# A nanobody against the propanediol dehydratase reactivation factor small subunit

The covered surface on the small subunit of propanediol dehydratase reactivation factor comprised a helix, the loops beside it and the edge of a β-sheet. The binder was a 124-residue nanobody, numbered here sequentially rather than by an antibody scheme. All structures, and all judgments of whether binding rose, fell or stayed level, were computed rather than measured.

Target sequence: MSLTEMTRPAILLLADTAAKQSGWRQLLLGMEEEGIPFVINDMDQQAMPLADRAHLAASVSPLSVGIAVGTEDIAVHDPHLPAHQPLFVLTRYPSRPAEEIRRLGCNAARLVKGLPFK

Starting nanobody: QVQLQESGGGLVQAGGSLRLSCTVSGRTLSNNTMGWFRQAAGKGREFVAAMKLSNGFTYHTDSVKGRFTISKDSAKNTMYLQMNSLKPEDTAVYYCAHFVLDLSVSSNGLTINWGQGTQVTVSS

In silico complex, binder last:
Amino acid sequence: MSLTEMTRPAILLLADTAAKQSGWRQLLLGMEEEGIPFVINDMDQQAMPLADRAHLAASVSPLSVGIAVGTEDIAVHDPHLPAHQPLFVLTRYPSRPAEEIRRLGCNAARLVKGLPFK
Amino acid sequence: QVQLQESGGGLVQAGGSLRLSCTVSGRTLSNNTMGWFRQAAGKGREFVAAMKLSNGFTYHTDSVKGRFTISKDSAKNTMYLQMNSLKPEDTAVYYCAHFVLDLSVSSNGLTINWGQGTQVTVSS
Repeated sequence: MSLTEMTRPAILLLADTAAKQSGWRQLLLGMEEEGIPFVINDMDQQAMPLADRAHLAASVSPLSVGIAVGTEDIAVHDPHLPAHQPLFVLTRYPSRPAEEIRRLGCNAARLVKGLPFK
Repeated sequence: QVQLQESGGGLVQAGGSLRLSCTVSGRTLSNNTMGWFRQAAGKGREFVAAMKLSNGFTYHTDSVKGRFTISKDSAKNTMYLQMNSLKPEDTAVYYCAHFVLDLSVSSNGLTINWGQGTQVTVSS
């Protein structure tokens, strides 16, 4: 029996390989602050739209919350929403205050917990 | 390693139907998700539908809503995509995908296994 058959719920993040240097660490700190675990995978797939990537991540996640991180935008999704309509999008995140990026991570975790958004 | 074999593609007139099959050989995991993607000539690969195998929940892109149905036969390790009311816009290579999420790691825990693809051509 592998460890992956044990239920360890996590938000799944699919990150563009090119986004490594775009400064989205605060997103992770937001989820850690709220106490919700996550798994990050580099996205080596072709030009799938960001919203669709977030939707796929939500569909795969045991917590049914998915995040896609592109070079300029971040999308947070729920598998029950239409694929092209993510729940949250933070546009041009590299130029935004760190607090906005962190709050998006907090709110992704709060979506899991059913708490009011910040 | 997991191997995926698609079948059921072909040429069909607009308004027609096809059923694609994807047979999984190799390891079977209870928390897997499987899905269908498509790629039209000159375009990126597009999500079509997925199923979380543990509970049977399905997800689909809006452009196929009400026309395509994803289903499974767990005894045969086979996933299906029933495609009804086909349109020329549905013309693409359709790929089966199998997603394995390793929750024991915080990075690179997702493995995606792709099939070879099956061509669907919808004539007007």

Each mutant was built on the working design, the best so far, and compared with it.

## CDR3 and CDR1

The first mutation was D102V, at a CDR3 aspartate with no stable target contact. Predicted affinity declined, and the starting design stayed. The mutant could not be placed confidently on the target, so contacts offered no explanation.

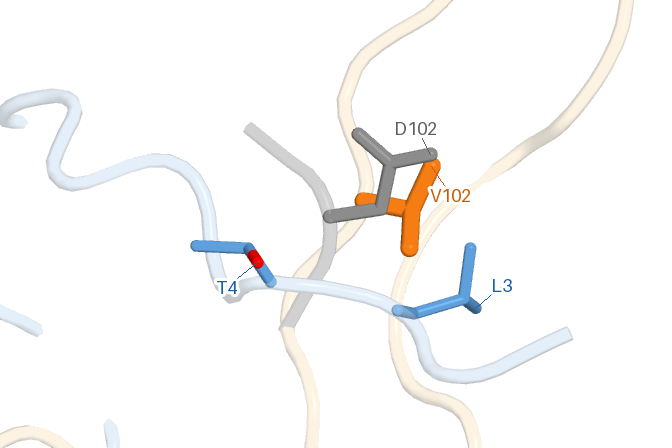
D102V near target L3 and T4, with the old side chain gray, the new one orange and target residues blue. Throughout, dashed lines are the polar contacts of just the one model drawn; a bond that most other predictions lack is treated as absent in the text.

The next mutant combined L29F, N31T and L103S. In CDR1, L29 and N31 had grazed target E5, while L103 lay against target R8 and P62. The computed outcome was a gain, and this became the working design. F29 still grazed E5, T31 had no lasting partner, and S103 hydrogen-bonded to the R8 backbone, including through its own backbone. A smaller, polar residue may have let the chains approach, but the pose also shifted and no mutation could be credited alone.

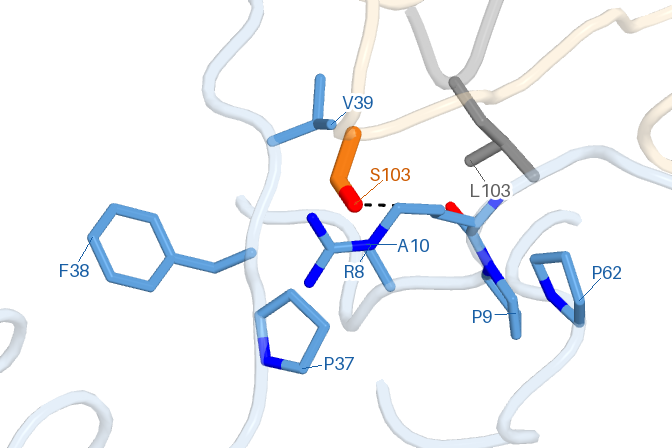
L103S with target R8, P9, A10 and P62.

## CDR2 and the end of the target helix

K52R replaced a lysine that hydrogen-bonded to the backbone of target S59 and S61. The predicted strength of binding grew, and R52 was carried forward. It preserved those bonds and added the target's A58 backbone and S64. Arginine's broad guanidinium group probably suited the cluster of oxygen atoms where the helix ends.

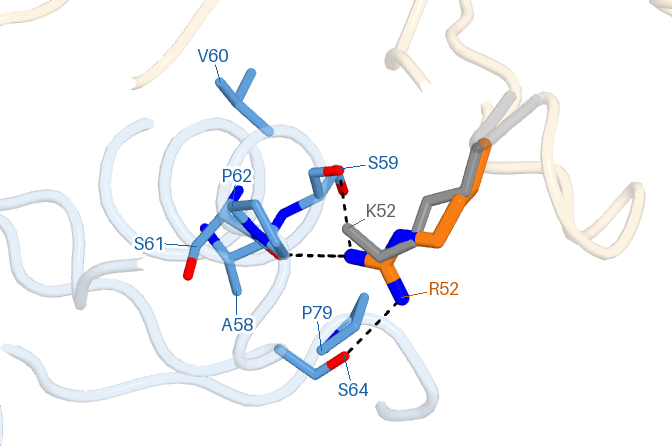
K52R with target A58, S59, S61 and S64.

## CDR3 along the sheet and N-terminal loop

L101F, D102V and G109S came together. L101 had touched target A10, L12, V39, S61 and P62; D102 had met target T7 and bonded to the R8 backbone; G109 had brushed target V39. Modelled affinity improved, and all three were kept.

F101 reached target V60 and took up backbone pairing with R8, while the backbone bond from binder S103 moved to target M6. V102 and S109 made only glancing contact. The ring plausibly filled the hydrophobic patch better. D102V, unfavorable alone earlier, was at least tolerated in this setting.

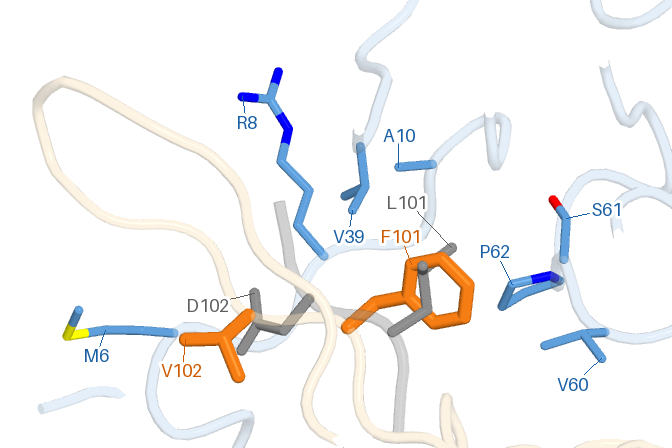
L101F and D102V with target M6, R8, V60 and P62.

S107G removed a side chain that had no consistent target contact. The predicted result was a gain, and G107 joined the working design. It found no partner either, and binder F101 lost target V39. Contacts did not explain the result, though glycine may have eased a turn in CDR3.

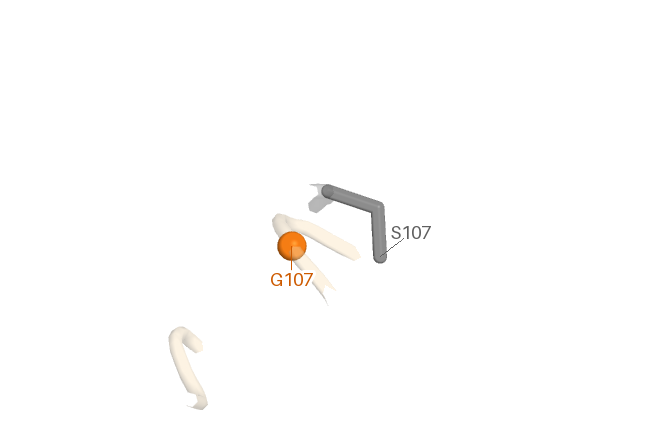
S107G, with no target residue close enough to draw.

## CDR2 and CDR3 together

Another mutant carried Y59H, S104M and S109Q. Y59 had rested on target S59, P79 and H80, S104 had no steady partner, and S109 skimmed target V39. Computed binding strength shrank sharply, and the mutant was dropped. H59 lost H80, while M104 and Q109 added nothing, and CDR1 lost contact with target T7. The smaller ring may have covered its site less well, but its share of the loss was unknown.

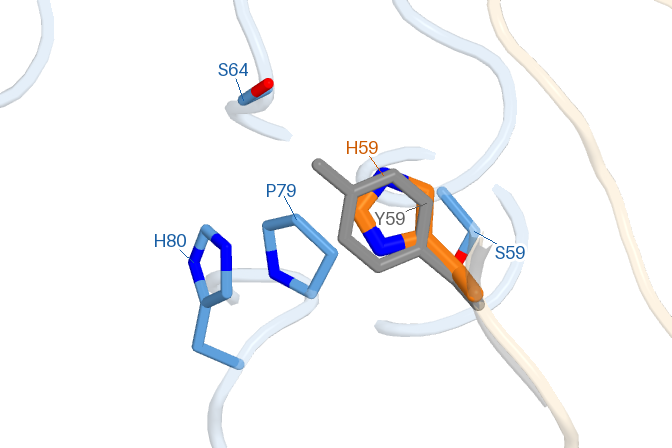
Y59H with target S59, P79 and H80.

R52I was paired with S103G. R52 had bonded around the end of the target helix, and S103 had paired with the target's M6 backbone and touched R8. Predicted affinity declined steeply, so neither was kept. In a different pose, I52 touched only target S59, and G103 hardly met M6 and T7. Isoleucine's side chain cannot donate hydrogen bonds, and glycine may have loosened the backbone pairing.

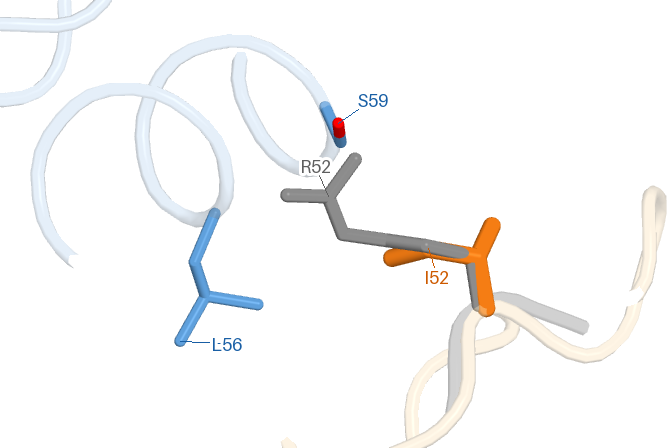
R52I with target L56 and S59, the old binder laid onto the new pose.

## Around target V60

T33K and I112L altered a threonine that touched target V60 and bonded to its backbone, and an isoleucine that lay against target M43. The modelled outcome was a large loss, and both were discarded. No reliable pose emerged. A long, charged lysine might not have fitted the threonine's space, although I112L was never tested separately.

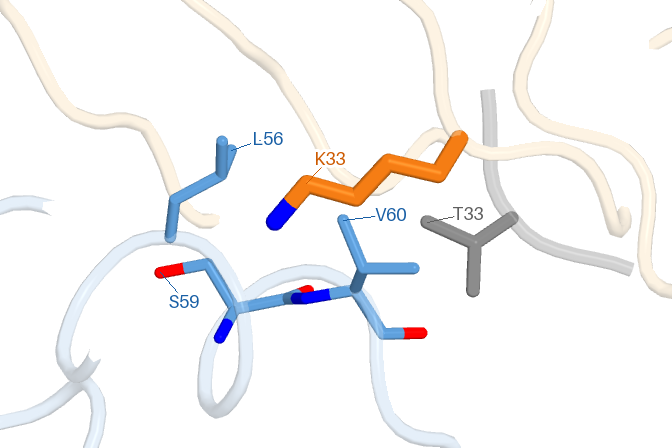
T33K with target L56, S59 and V60.

T31D, T33D and F101H followed. T31 had bonded to target T7, T33 had held V60, and F101 had covered target L12 and V60 through P62. The expected strength of binding shrank greatly, leaving the working design unchanged. The pose was uncertain. Placing charge and a polar ring beside hydrophobic surface may have cost more in lost hydration than it returned.

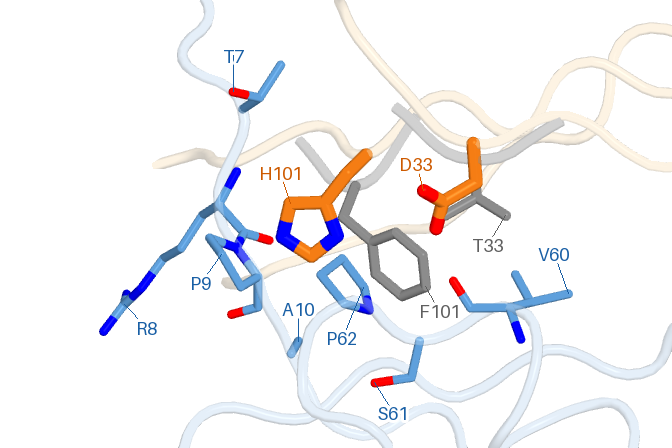
F101H and T33D with target R8, V60 and P62, the mutant laid onto the earlier design's pose.

## The rim and the N-terminal loop

The next set was T31Q, Y59S and N108I. T31 had bonded to target T7, Y59 had touched target S59, P79 and H80, and N108 had grazed target R8 and P37 through V39. Predicted affinity held roughly steady, and the set was not adopted.

Q31 lay against T7, the new serine bonded to target S59, and I108 packed against target R8, A10, P37 and V39. Binder F57 took over P79 and H80. These contacts may have offset the missing tyrosine.

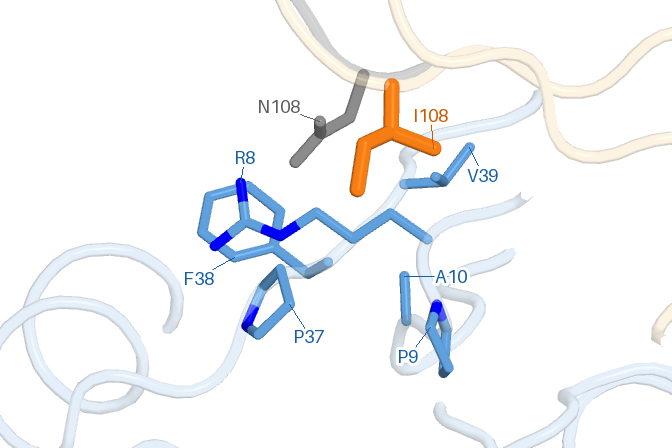
N108I with target R8, A10, P37 and V39.

S103Y enlarged the serine that paired with the target's M6 backbone and touched R8. The computed outcome was a loss, so S103 stayed. Tyrosine preserved both interactions, leaving the decline unexplained by contacts; its bulk brought no new partner.

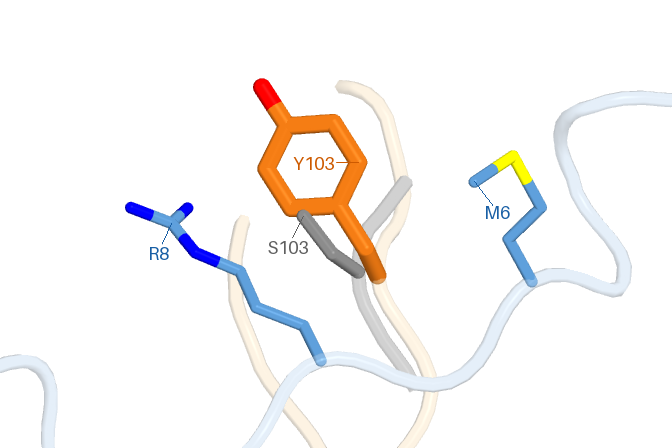
S103Y with target M6 and R8.

## The hydrophobic center

F99Y and L110I changed residues that had lain against target M43 and V60, and target L12 and N41, respectively. Predicted binding strength shrank markedly, and both were rejected. With no dependable pose, a buried hydroxyl and an ill-fitting β-branched side chain were only possible causes.

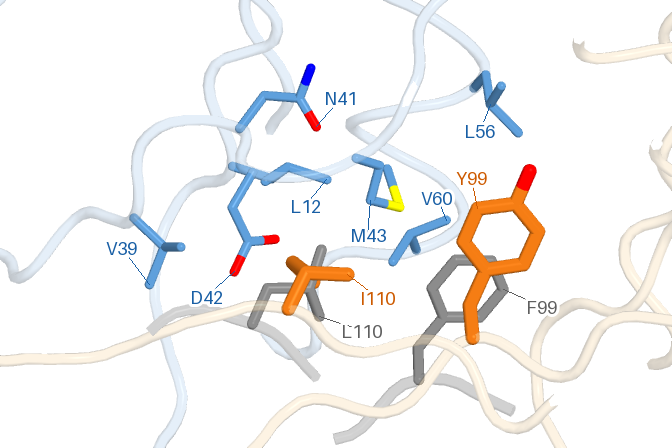
F99Y and L110I with target L12, N41, M43 and V60.

Y59A, V100Y and F101Q were then combined. Y59 had covered target S59, P79 and H80, V100 had brushed target T7, and F101 had occupied the patch between target L12 and P62. Modelled affinity declined heavily, and none was retained. The complex could not be modelled confidently. Removing both aromatic rings probably sacrificed packing, though added bulk at position 100 could also have interfered.

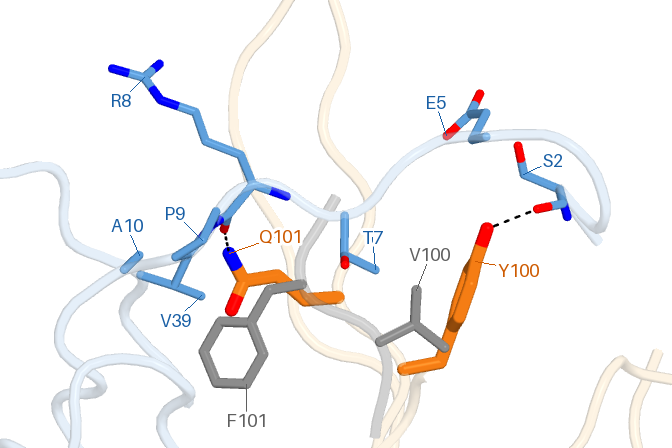
F101Q and V100Y with target T7, R8, A10 and V39.

## The edges of the interface

F57S and T111K changed two residues without persistent target contacts. The predicted outcome was a gain, and the pair entered the working design. K111 formed a salt bridge with target E5, which binder S104 now also touched, while binder T31 lost its bond to T7. S57 had no partner. The charge pair was the likelier cause, but was not isolated.

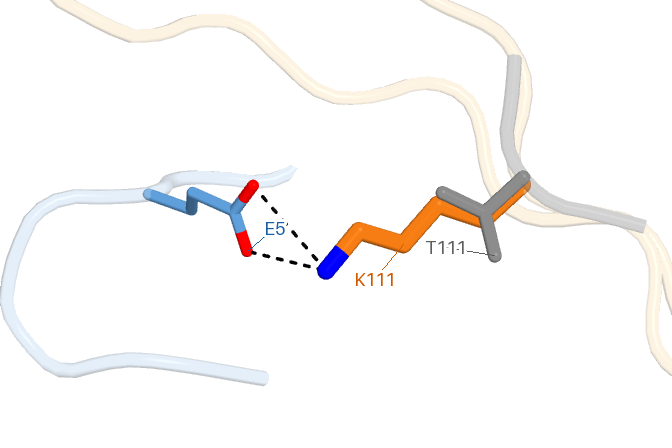
T111K with target E5.

Y59Q alone replaced the tyrosine lying on target S59, P79 and H80. Computed binding strength shrank substantially, and Y59 remained. In a shifted pose, Q59 bonded to target H55 and the backbones of D52 and L56, while binder T33 lost its bond to V60. The new bonds apparently did not repay the displacement. Uncovering P79 and H80 may have mattered, since binder F57 had covered them when Y59S was tolerated.

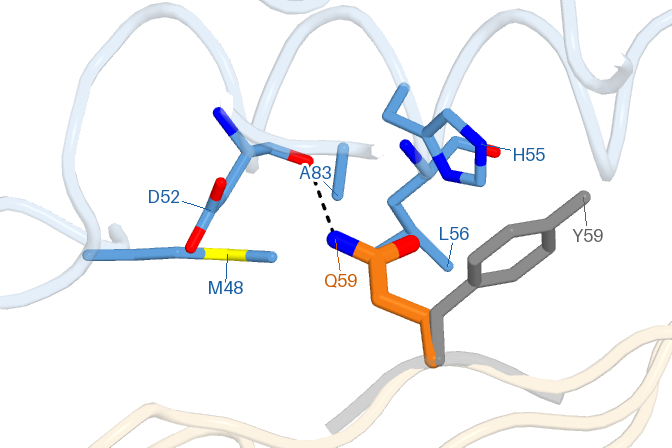
Y59Q with target D52, H55 and L56, the old binder laid onto the new pose.

## The patch beside target P62

F101L restored the original leucine where phenylalanine had paired with the target's R8 backbone and touched A10, L12, V60, S61 and P62. Predicted affinity declined sharply, and F101 stayed. Leucine reached only target V39 and P62 and lost the backbone pairing. This single mutation suggested that hydrophobicity was not enough and that the ring's size and shape mattered.

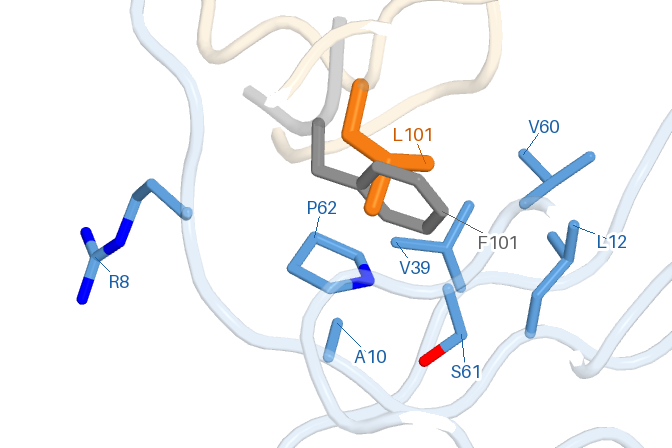
F101L with target R8, A10, L12, V60 and P62.

## What the target wants from a binder

The best design carried L29F, N31T, K52R, F57S, L101F, D102V, L103S, S107G, G109S and T111K. It was predicted to bind far better than the start, with a confidently modelled interface.

Final nanobody: QVQLQESGGGLVQAGGSLRLSCTVSGRTFSTNTMGWFRQAAGKGREFVAAMRLSNGSTYHTDSVKGRFTISKDSAKNTMYLQMNSLKPEDTAVYYCAHFVFVSSVSGNSLKINWGQGTQVTVSS

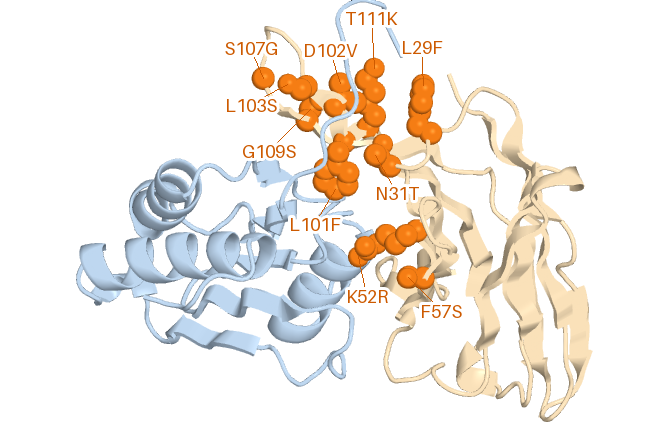
The final complex, with the target pale blue, the binder pale orange and side chains that differ from the start as orange spheres.

The predictions most directly favored phenylalanine at binder position 101 for the patch around target L12, V60 and P62, arginine at 52 for the oxygens at the helix end, and tyrosine at 59 over target P79 and H80. At 103, serine was preferred to tyrosine beside the target's N-terminal backbone, and at 107 glycine was preferred to serine.

Evidence from combined mutations also favored lysine at 111 opposite target E5, a small threonine at 33 beside target V60, and the existing hydrophobic F99, L110 and I112 against target V60, L12 and M43.

The predictions argued against charge at 33, smaller or polar residues at 101, stripping hydrogen-bond donors from 52, and trading aromatic packing at 59 for polar contacts that moved the pose.